Refining a Three-Helix Minibinder Against a DUF1059 Domain Protein

The target is a DUF1059 domain-containing protein from Campylobacterota, a small protein, or one domain of a larger one, whose family name marks it as a domain of unknown function. The binder is a 92-residue minibinder built from helices.

Target sequence: MSKVKIQNACSCVLKCGMAEVQEFDTSESAKKEAEKMFATMNREFCSKHDFTLTERFGDFTIFIKARR
Starting binder sequence: SNARLARMALKAIEAYLKILDDLIDSHRDLIKSASGGRARRLRRKIRQARRAQRQLRRMRRAVRRRASASIINRVKAGLARIQNLIAELMKN

The site lies mostly on the target's strands, with nearby loops contributing. Two aromatic residues, Phe57 and Phe63, offer greasy surface. Around them sit positive charges (Arg56, Lys65, Arg68), one negative charge (Glu55), and polar residues such as Gln7, Asn8, Thr52 and Thr54. The binder meets this surface with helix 1 and helix 3. At the start, its Leu5, Met8 and Ala9 lie against Phe57, its Lys11 forms a salt bridge with Glu55, and its Ile19 and Ile86 cover Phe63.

Every structure and every outcome below is computed by a prediction model; nothing has been measured at the bench. Each mutant is compared with the incumbent, the best design so far.

The first mutant is K76R + A87N, both on helix 3. Lys76 lies along the target's Phe57, and Ala87 makes a hydrogen bond to Asn8 through its backbone. Introducing K76R + A87N into the binder is predicted to decrease its affinity for the target by a large margin, so the starting design stays the incumbent. The model settles on no reliable arrangement, so new contacts cannot be read. Asparagine is larger and more polar than alanine, which may crowd this spot, but the two mutations are not separated.

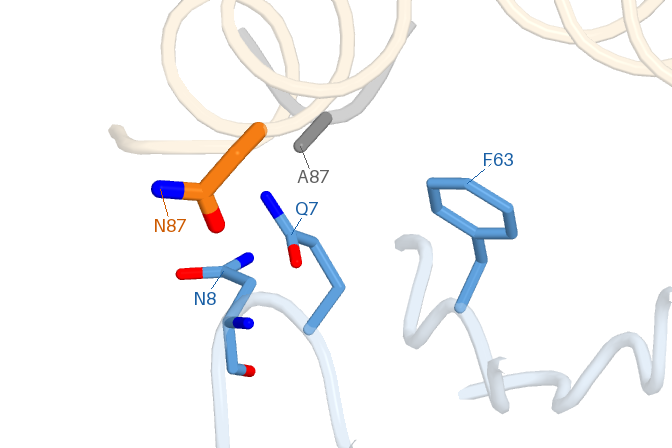
Close-up of A87N near the target's Gln7, Asn8 and Phe63, with the old side chain in gray, the new one in orange and the target's residues in blue. Each close-up shows one of several predicted models, with close polar atoms joined by dashes; only those that persist from model to model count as bonds in the text.

The next mutant is A12P + A80D. Ala12, on helix 1, rests on the target's Arg56; Ala80, on helix 3, only grazes the same arginine. Due to A12P + A80D, the interaction is predicted to be reinforced, and this mutant becomes the incumbent. Pro12 still rests on Arg56, while Asp80 forms a salt bridge with it. Gln83 gains a hydrogen bond to Gln7, though Leu5 loses its contact with Phe57 and Tyr16 its hydrogen bond to Arg56. Opposite charges meeting at Arg56 probably help; proline's share is unknown.

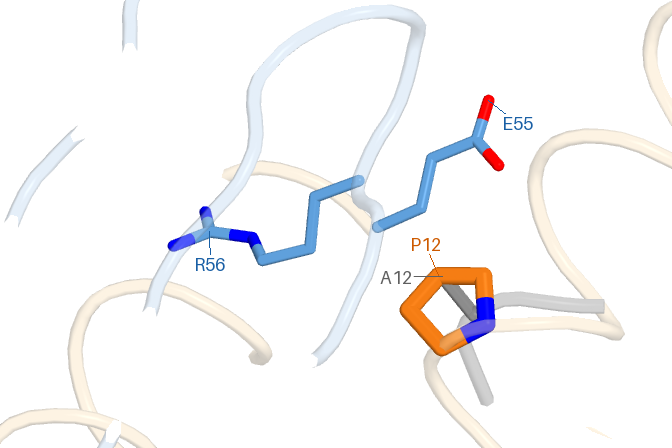
Close-up of A12P beside the target's Glu55 and Arg56.

P12L + K18D changes two helix 1 positions. Pro12 lies on the target's Arg56, and Lys18 has no steady contact. Against the target, the P12L + K18D variant is predicted to perform far worse than the incumbent, which is kept. No dependable pose emerges, so the contacts do not explain the drop. Leucine's different shape or the charge reversal at 18 could be involved.

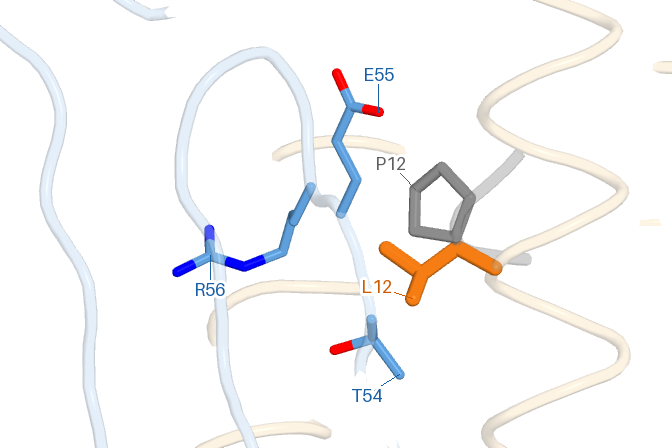
Close-up of P12L near the target's Thr54, Glu55 and Arg56.

Y16W + D22E also falls on helix 1. Tyr16 sits among the target's Thr54, Arg56 and Phe63; Asp22 touches nothing steadily. With Y16W + D22E assessed, the binder is predicted to underperform the incumbent, which remains in place. Trp16 keeps its contact with Arg56 but loses Thr54 and Phe63, and Glu22 is as idle as Asp22 was. Tryptophan's bulk may fit poorly here.

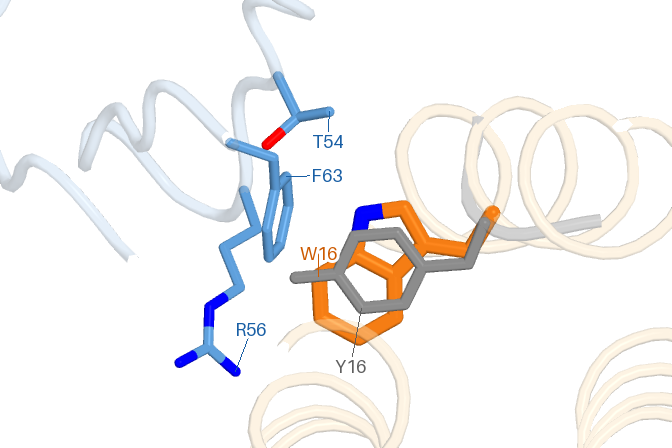
Close-up of Y16W near the target's Thr54, Arg56 and Phe63.

Y16Q + D25E returns to that tyrosine, with its contacts to Thr54, Arg56 and Phe63, and to Asp25, which has no steady partner on the target. Y16Q + D25E is predicted to impair binding to the target, and the incumbent stands. Gln16 makes only marginal contact with Arg56. Leu79 now reaches Phe57, but Leu23 comes away from Lys65 and Gln83 loses its hydrogen bond to Gln7. Losing an aromatic ring beside Phe63 is a likely cost.

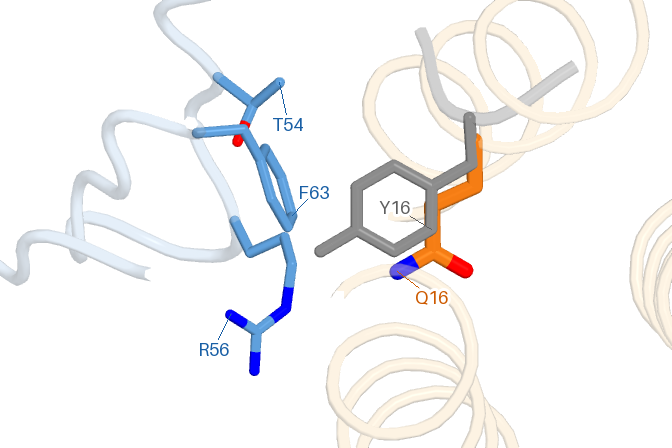
Close-up of Y16Q near the target's Thr54, Arg56 and Phe63.

M8E + S26V alters both ends of helix 1's contact surface. Met8 lies on the target's Phe57, and Ser26 just brushes Arg68. With the incumbent as the baseline, M8E + S26V is predicted to keep affinity for the target about level, and the incumbent is retained. Glu8 still covers Phe57 but sits close to the target's Glu55, a like charge. Val26 has no steady contact. Elsewhere, Asp22 forms a salt bridge with Lys65 while Leu23 leaves it. Gains and losses may roughly cancel.

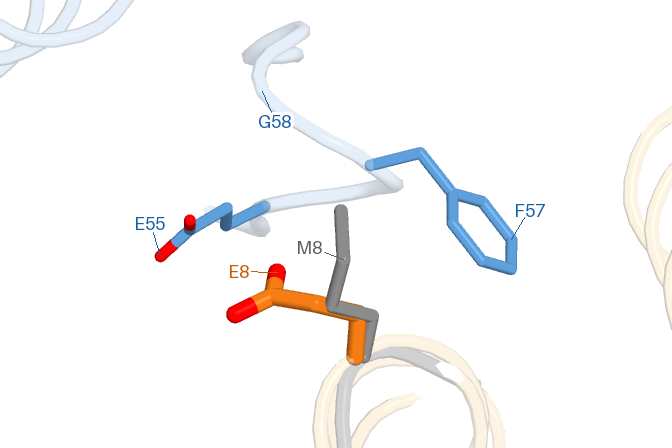
Close-up of M8E near the target's Glu55, Phe57 and Gly58.

I19R + L23K puts two positive charges on helix 1. Ile19 lies against the target's Thr52 and Phe63, and Leu23 against Lys65. Introducing I19R + L23K into the binder is predicted to decrease its affinity for the target sharply, so the incumbent holds. The modelled pose is not trustworthy enough to list contacts. A likely reason is that charge replaces greasy surface near Phe63 and adds repulsion near Lys65.

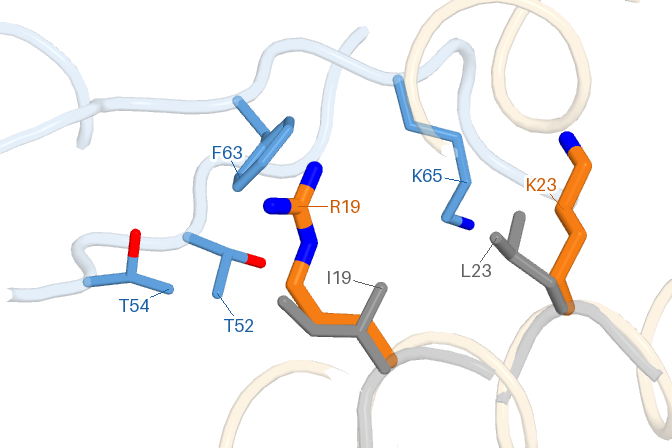
Close-up of I19R and L23K, laid onto the earlier design's pose, with the target's Thr52, Thr54, Phe63 and Lys65.

L5F + M8Y + D22Y places three aromatic residues on helix 1. Leu5 is only lightly in touch with the target's Phe57, Met8 lies fully on it, and Asp22 has no steady contact. Due to L5F + M8Y + D22Y, the interaction is predicted to be badly undermined, and the incumbent is unchanged. With no reliable pose, the contacts give no explanation; the added bulk is one possibility, and none of the three can be singled out.

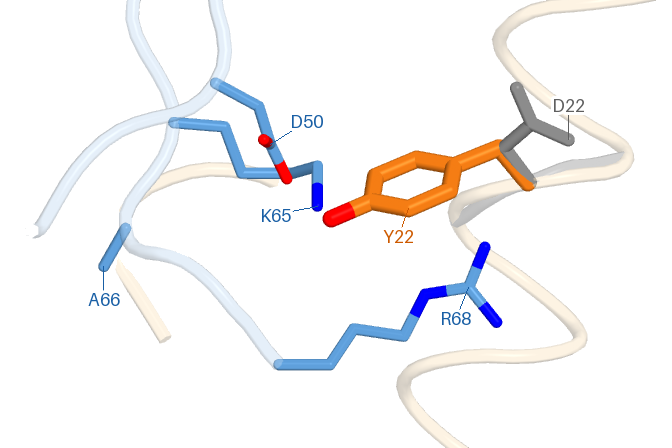
Close-up of D22Y, laid onto the earlier design's pose, with the target's Asp50, Lys65, Ala66 and Arg68.

M8N + L79I + K91E spans helix 1, helix 3 and the closing loop. Met8 covers the target's Phe57, Leu79 covers Arg56, and Lys91 lies on Asn8. Against the target, the M8N + L79I + K91E variant is predicted to perform worse than the incumbent, which stays. Asn8 of the binder still meets Phe57, and Ile79 touches both Arg56 and Phe57, but Glu91 scarcely reaches the target's Asn8. Leu23, Ile72 and Gln83 each lose a contact. Swapping greasy Met8 for a polar residue may contribute.

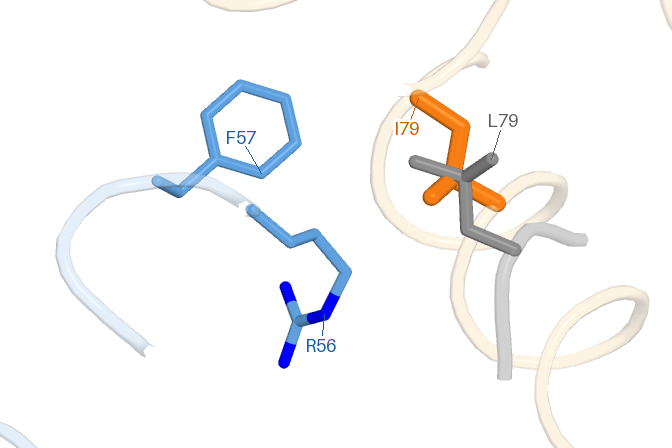
Close-up of L79I near the target's Arg56 and Phe57.

P12A + A87D pairs helix 1 with helix 3. Pro12 rests on the target's Arg56; Ala87 touches Gln7 and hydrogen-bonds to Asn8 through its backbone. With P12A + A87D assessed, the binder is predicted to underperform the incumbent by a wide margin, and the incumbent is kept. Asp87 finds a salt bridge with Lys5, and Ala12 only skims Glu55. Tyr16 regains a hydrogen bond to Arg56, but Lys11 loses its salt bridge with Glu55 and Ile19 its contact with Thr52. The new charge pair seems not to repay these losses.

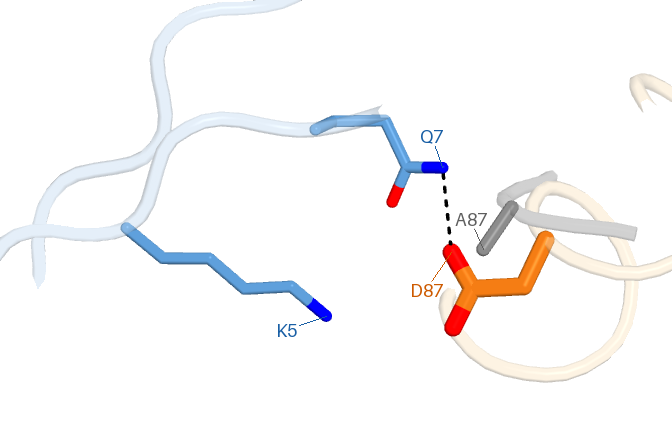
Close-up of A87D, with the old binder laid onto the new pose, near the target's Lys5 and Gln7.

P12V + M90L tests Pro12, which lies on the target's Arg56, together with Met90 near the end of helix 3, which covers Phe63 and Lys65. P12V + M90L is predicted to impair binding to the target severely, so the incumbent remains. No steady pose is found. Both replacements are greasy, so lost greasiness is an unlikely cause; shape may matter, but the contacts cannot show it.

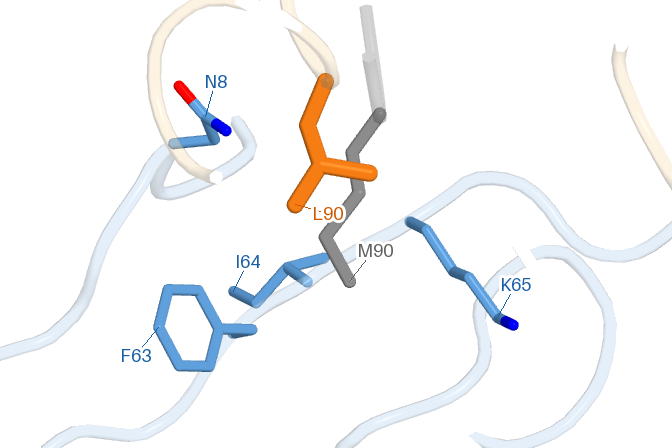
Close-up of M90L near the target's Asn8, Phe63, Ile64 and Lys65.

M90Q + N92Q changes Met90, lying on the target's Phe63 and Lys65, and Asn92, a loop residue without steady contact. With the incumbent as the baseline, M90Q + N92Q is predicted to lower affinity for the target, and the incumbent stays. Gln90 gains a hydrogen bond to Asn8 but gives up Phe63 and Lys65. Asp22 picks up a salt bridge with Lys65 as Leu23 lets go of it. Polar glutamine is probably a poor substitute beside Phe63.

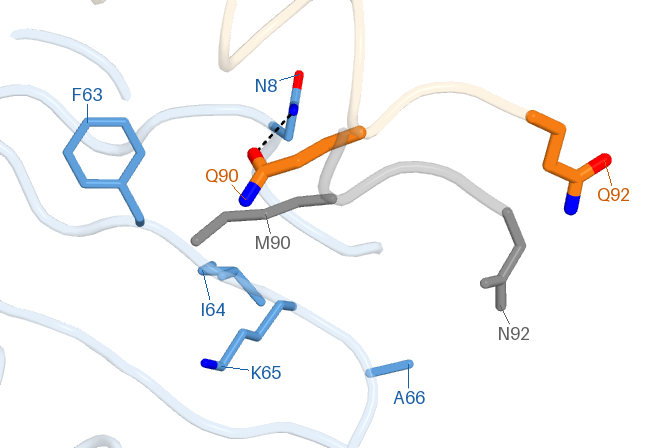
Close-up of M90Q and N92Q near the target's Asn8, Phe63, Ile64, Lys65 and Ala66.

A9L + S26D + M90Q combines two helix 1 mutations with one on helix 3. Ala9 lies on the target's Phe57, Ser26 grazes Arg68, and Met90 covers Phe63 and Lys65. Introducing A9L + S26D + M90Q into the binder is predicted to decrease its affinity for the target greatly, leaving the incumbent as it was. The pose is unreliable. Extra bulk at 9 and lost greasy contact at 90 are both plausible causes, and the trial cannot divide the blame.

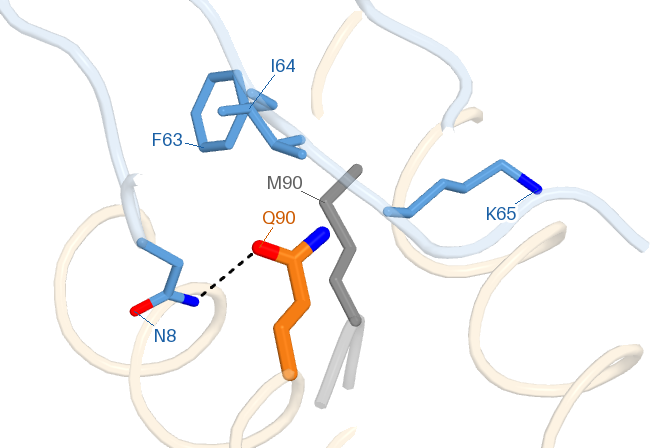
Close-up of M90Q near the target's Asn8, Phe63, Ile64 and Lys65.

M8K + K76Y alters two residues, one on each helix, that both lie on the target's Phe57. Due to M8K + K76Y, the interaction is predicted to be undermined, and the incumbent is kept. Tyr76 still covers Phe57, but Lys8 hardly meets it. Leu23 loses Lys65, and Gln83 loses its hydrogen bond to Gln7. Charged lysine probably covers Phe57 less well than methionine.

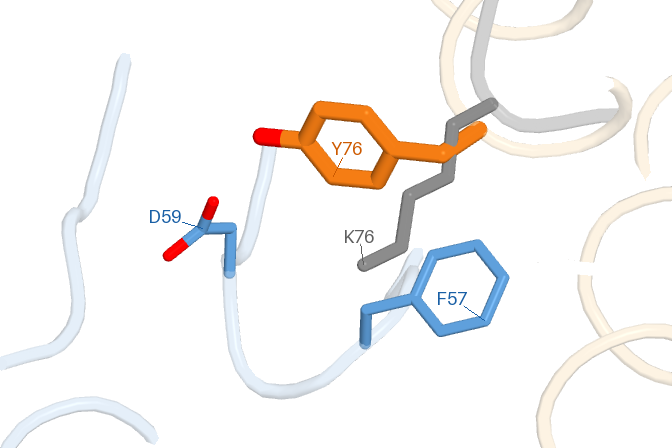
Close-up of K76Y near the target's Phe57 and Asp59.

Y16F + Q83S trims polar groups from both helices. Tyr16 touches the target's Thr54, Arg56 and Phe63; Gln83 hydrogen-bonds to Gln7 and Arg56 and lies on Phe63. Against the target, the Y16F + Q83S variant is predicted to perform better than the incumbent and replaces it. Phe16 keeps Thr54 and Phe63, while Ser83 has only faint contacts. The contact list shrinks, so it does not explain the gain; a less polar ring beside Phe63 may help.

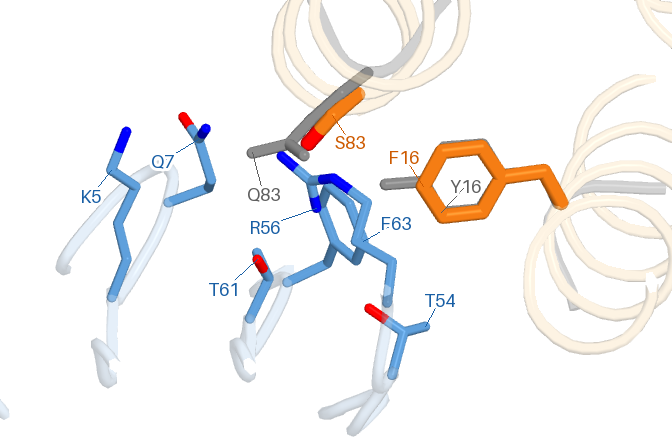
Close-up of Q83S and Y16F near the target's Lys5, Gln7, Thr54, Arg56, Thr61 and Phe63.

K11H + F16Y + K76V starts from Lys11, in a salt bridge with the target's Glu55, Phe16, lying on Thr54 and Phe63, and Lys76, lying on Phe57. With K11H + F16Y + K76V assessed, the binder is predicted to underperform the incumbent by far, and the incumbent stays. His11 touches Glu55 without the salt bridge. Tyr16 keeps its contacts and adds a hydrogen bond to Arg56, Val76 still meets Phe57, and Ser83 bonds to Gln7, but Ala87 loses its backbone bond to Asn8. The missing salt bridge is a likely part of the cost.

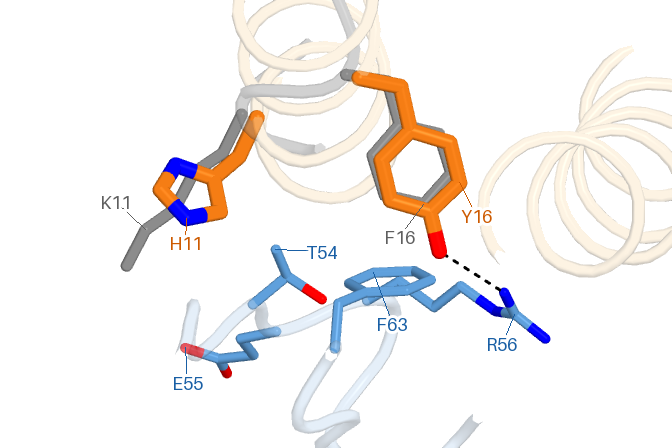
Close-up of F16Y and K11H near the target's Thr54, Glu55, Arg56 and Phe63.

S26D + L30D + K91R works at the far end of helix 1 and in the closing loop. Ser26 has no steady contact in this incumbent, Leu30 lies on the target's Arg68, and Lys91 on Asn8. S26D + L30D + K91R is predicted to improve binding to the target, and it becomes the incumbent. Asp26 forms salt bridges with Lys65 and Arg68 and a backbone hydrogen bond to Arg68; Asp30 also forms a salt bridge with Arg68, and Arg91 hydrogen-bonds to Asn8. Negative charge facing a positive patch is the likeliest reason, though the three mutations are not separated.

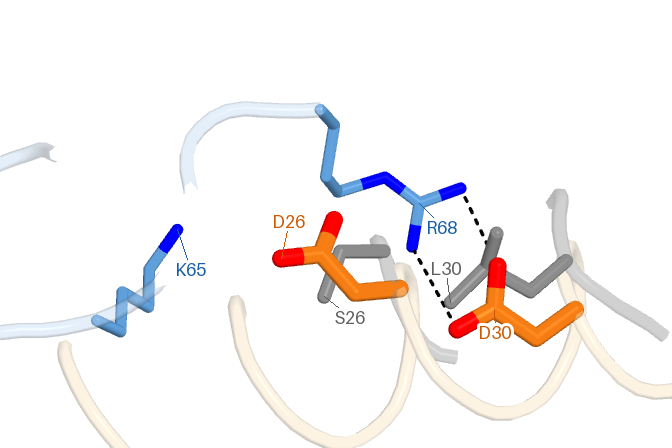
Close-up of S26D and L30D near the target's Lys65 and Arg68.

I86V + R91G changes Ile86 on helix 3, which covers the target's Phe63, and Arg91 in the loop, which hydrogen-bonds to Asn8. With the incumbent as the baseline, I86V + R91G is predicted to lower affinity for the target, so the incumbent is kept. Val86 still touches Phe63, but Gly91 reaches nothing. Phe16 loses Thr54, Ile19 loses Phe63, and Asp26 loses its backbone bond to Arg68. Glycine has no side chain to replace arginine's contact, a probable cost.

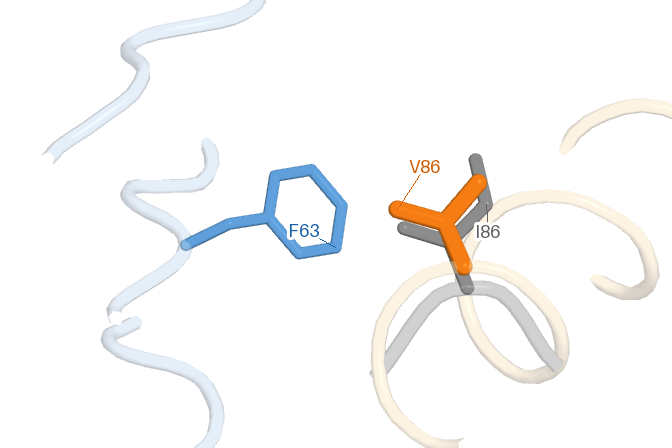
Close-up of I86V near the target's Phe63.

The best design overall is therefore the S26D + L30D + K91R mutant, which also carries A12P, A80D, Y16F and Q83S. It is predicted to bind far better than the starting design, with a confidently modelled interface.

Final binder sequence: SNARLARMALKPIEAFLKILDDLIDDHRDDIKSASGGRARRLRRKIRQARRAQRQLRRMRRAVRRRASASIINRVKAGLDRISNLIAELMRN

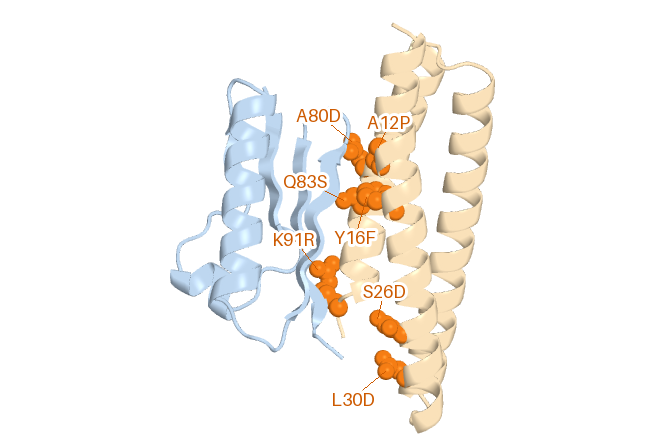
The whole final complex, with the target in pale blue, the binder in pale orange, and the side chains that differ from the start shown as orange spheres.

What this target wants, as far as the predictions show, is a greasy center with matched charges around it. For Phe63, they favor phenylalanine at 16, where tyrosine, tryptophan and glutamine all appear in weaker mutants, along with Ile19, Ile86 and Met90. Polar or charged replacements at 19 and 90 fare badly in company with other mutations, and so does leucine at 90. For Phe57, Met8 and Ala9 serve well; position 8 tolerates glutamate in one pairing, but mutants with asparagine, lysine or tyrosine there do worse.

Around that center, the predictions favor negative side chains at 80, 26 and 30 to meet Arg56, Lys65 and Arg68, and a positive one at 11 to meet Glu55. At 91, arginine reaches Asn8, while mutants with glutamate or glycine lose that contact and rank lower. Proline at 12 and small alanine at 87 look worth keeping: every mutant that replaces either one after it is in place is predicted to be far worse, though always alongside another change. The things to avoid are positive charge near Lys65, polar groups in place of greasy ones against Phe63, and trading an established contact for a new one that costs several others. Because nearly every lesson comes from combined mutations, testing them singly would be the natural way to firm them up.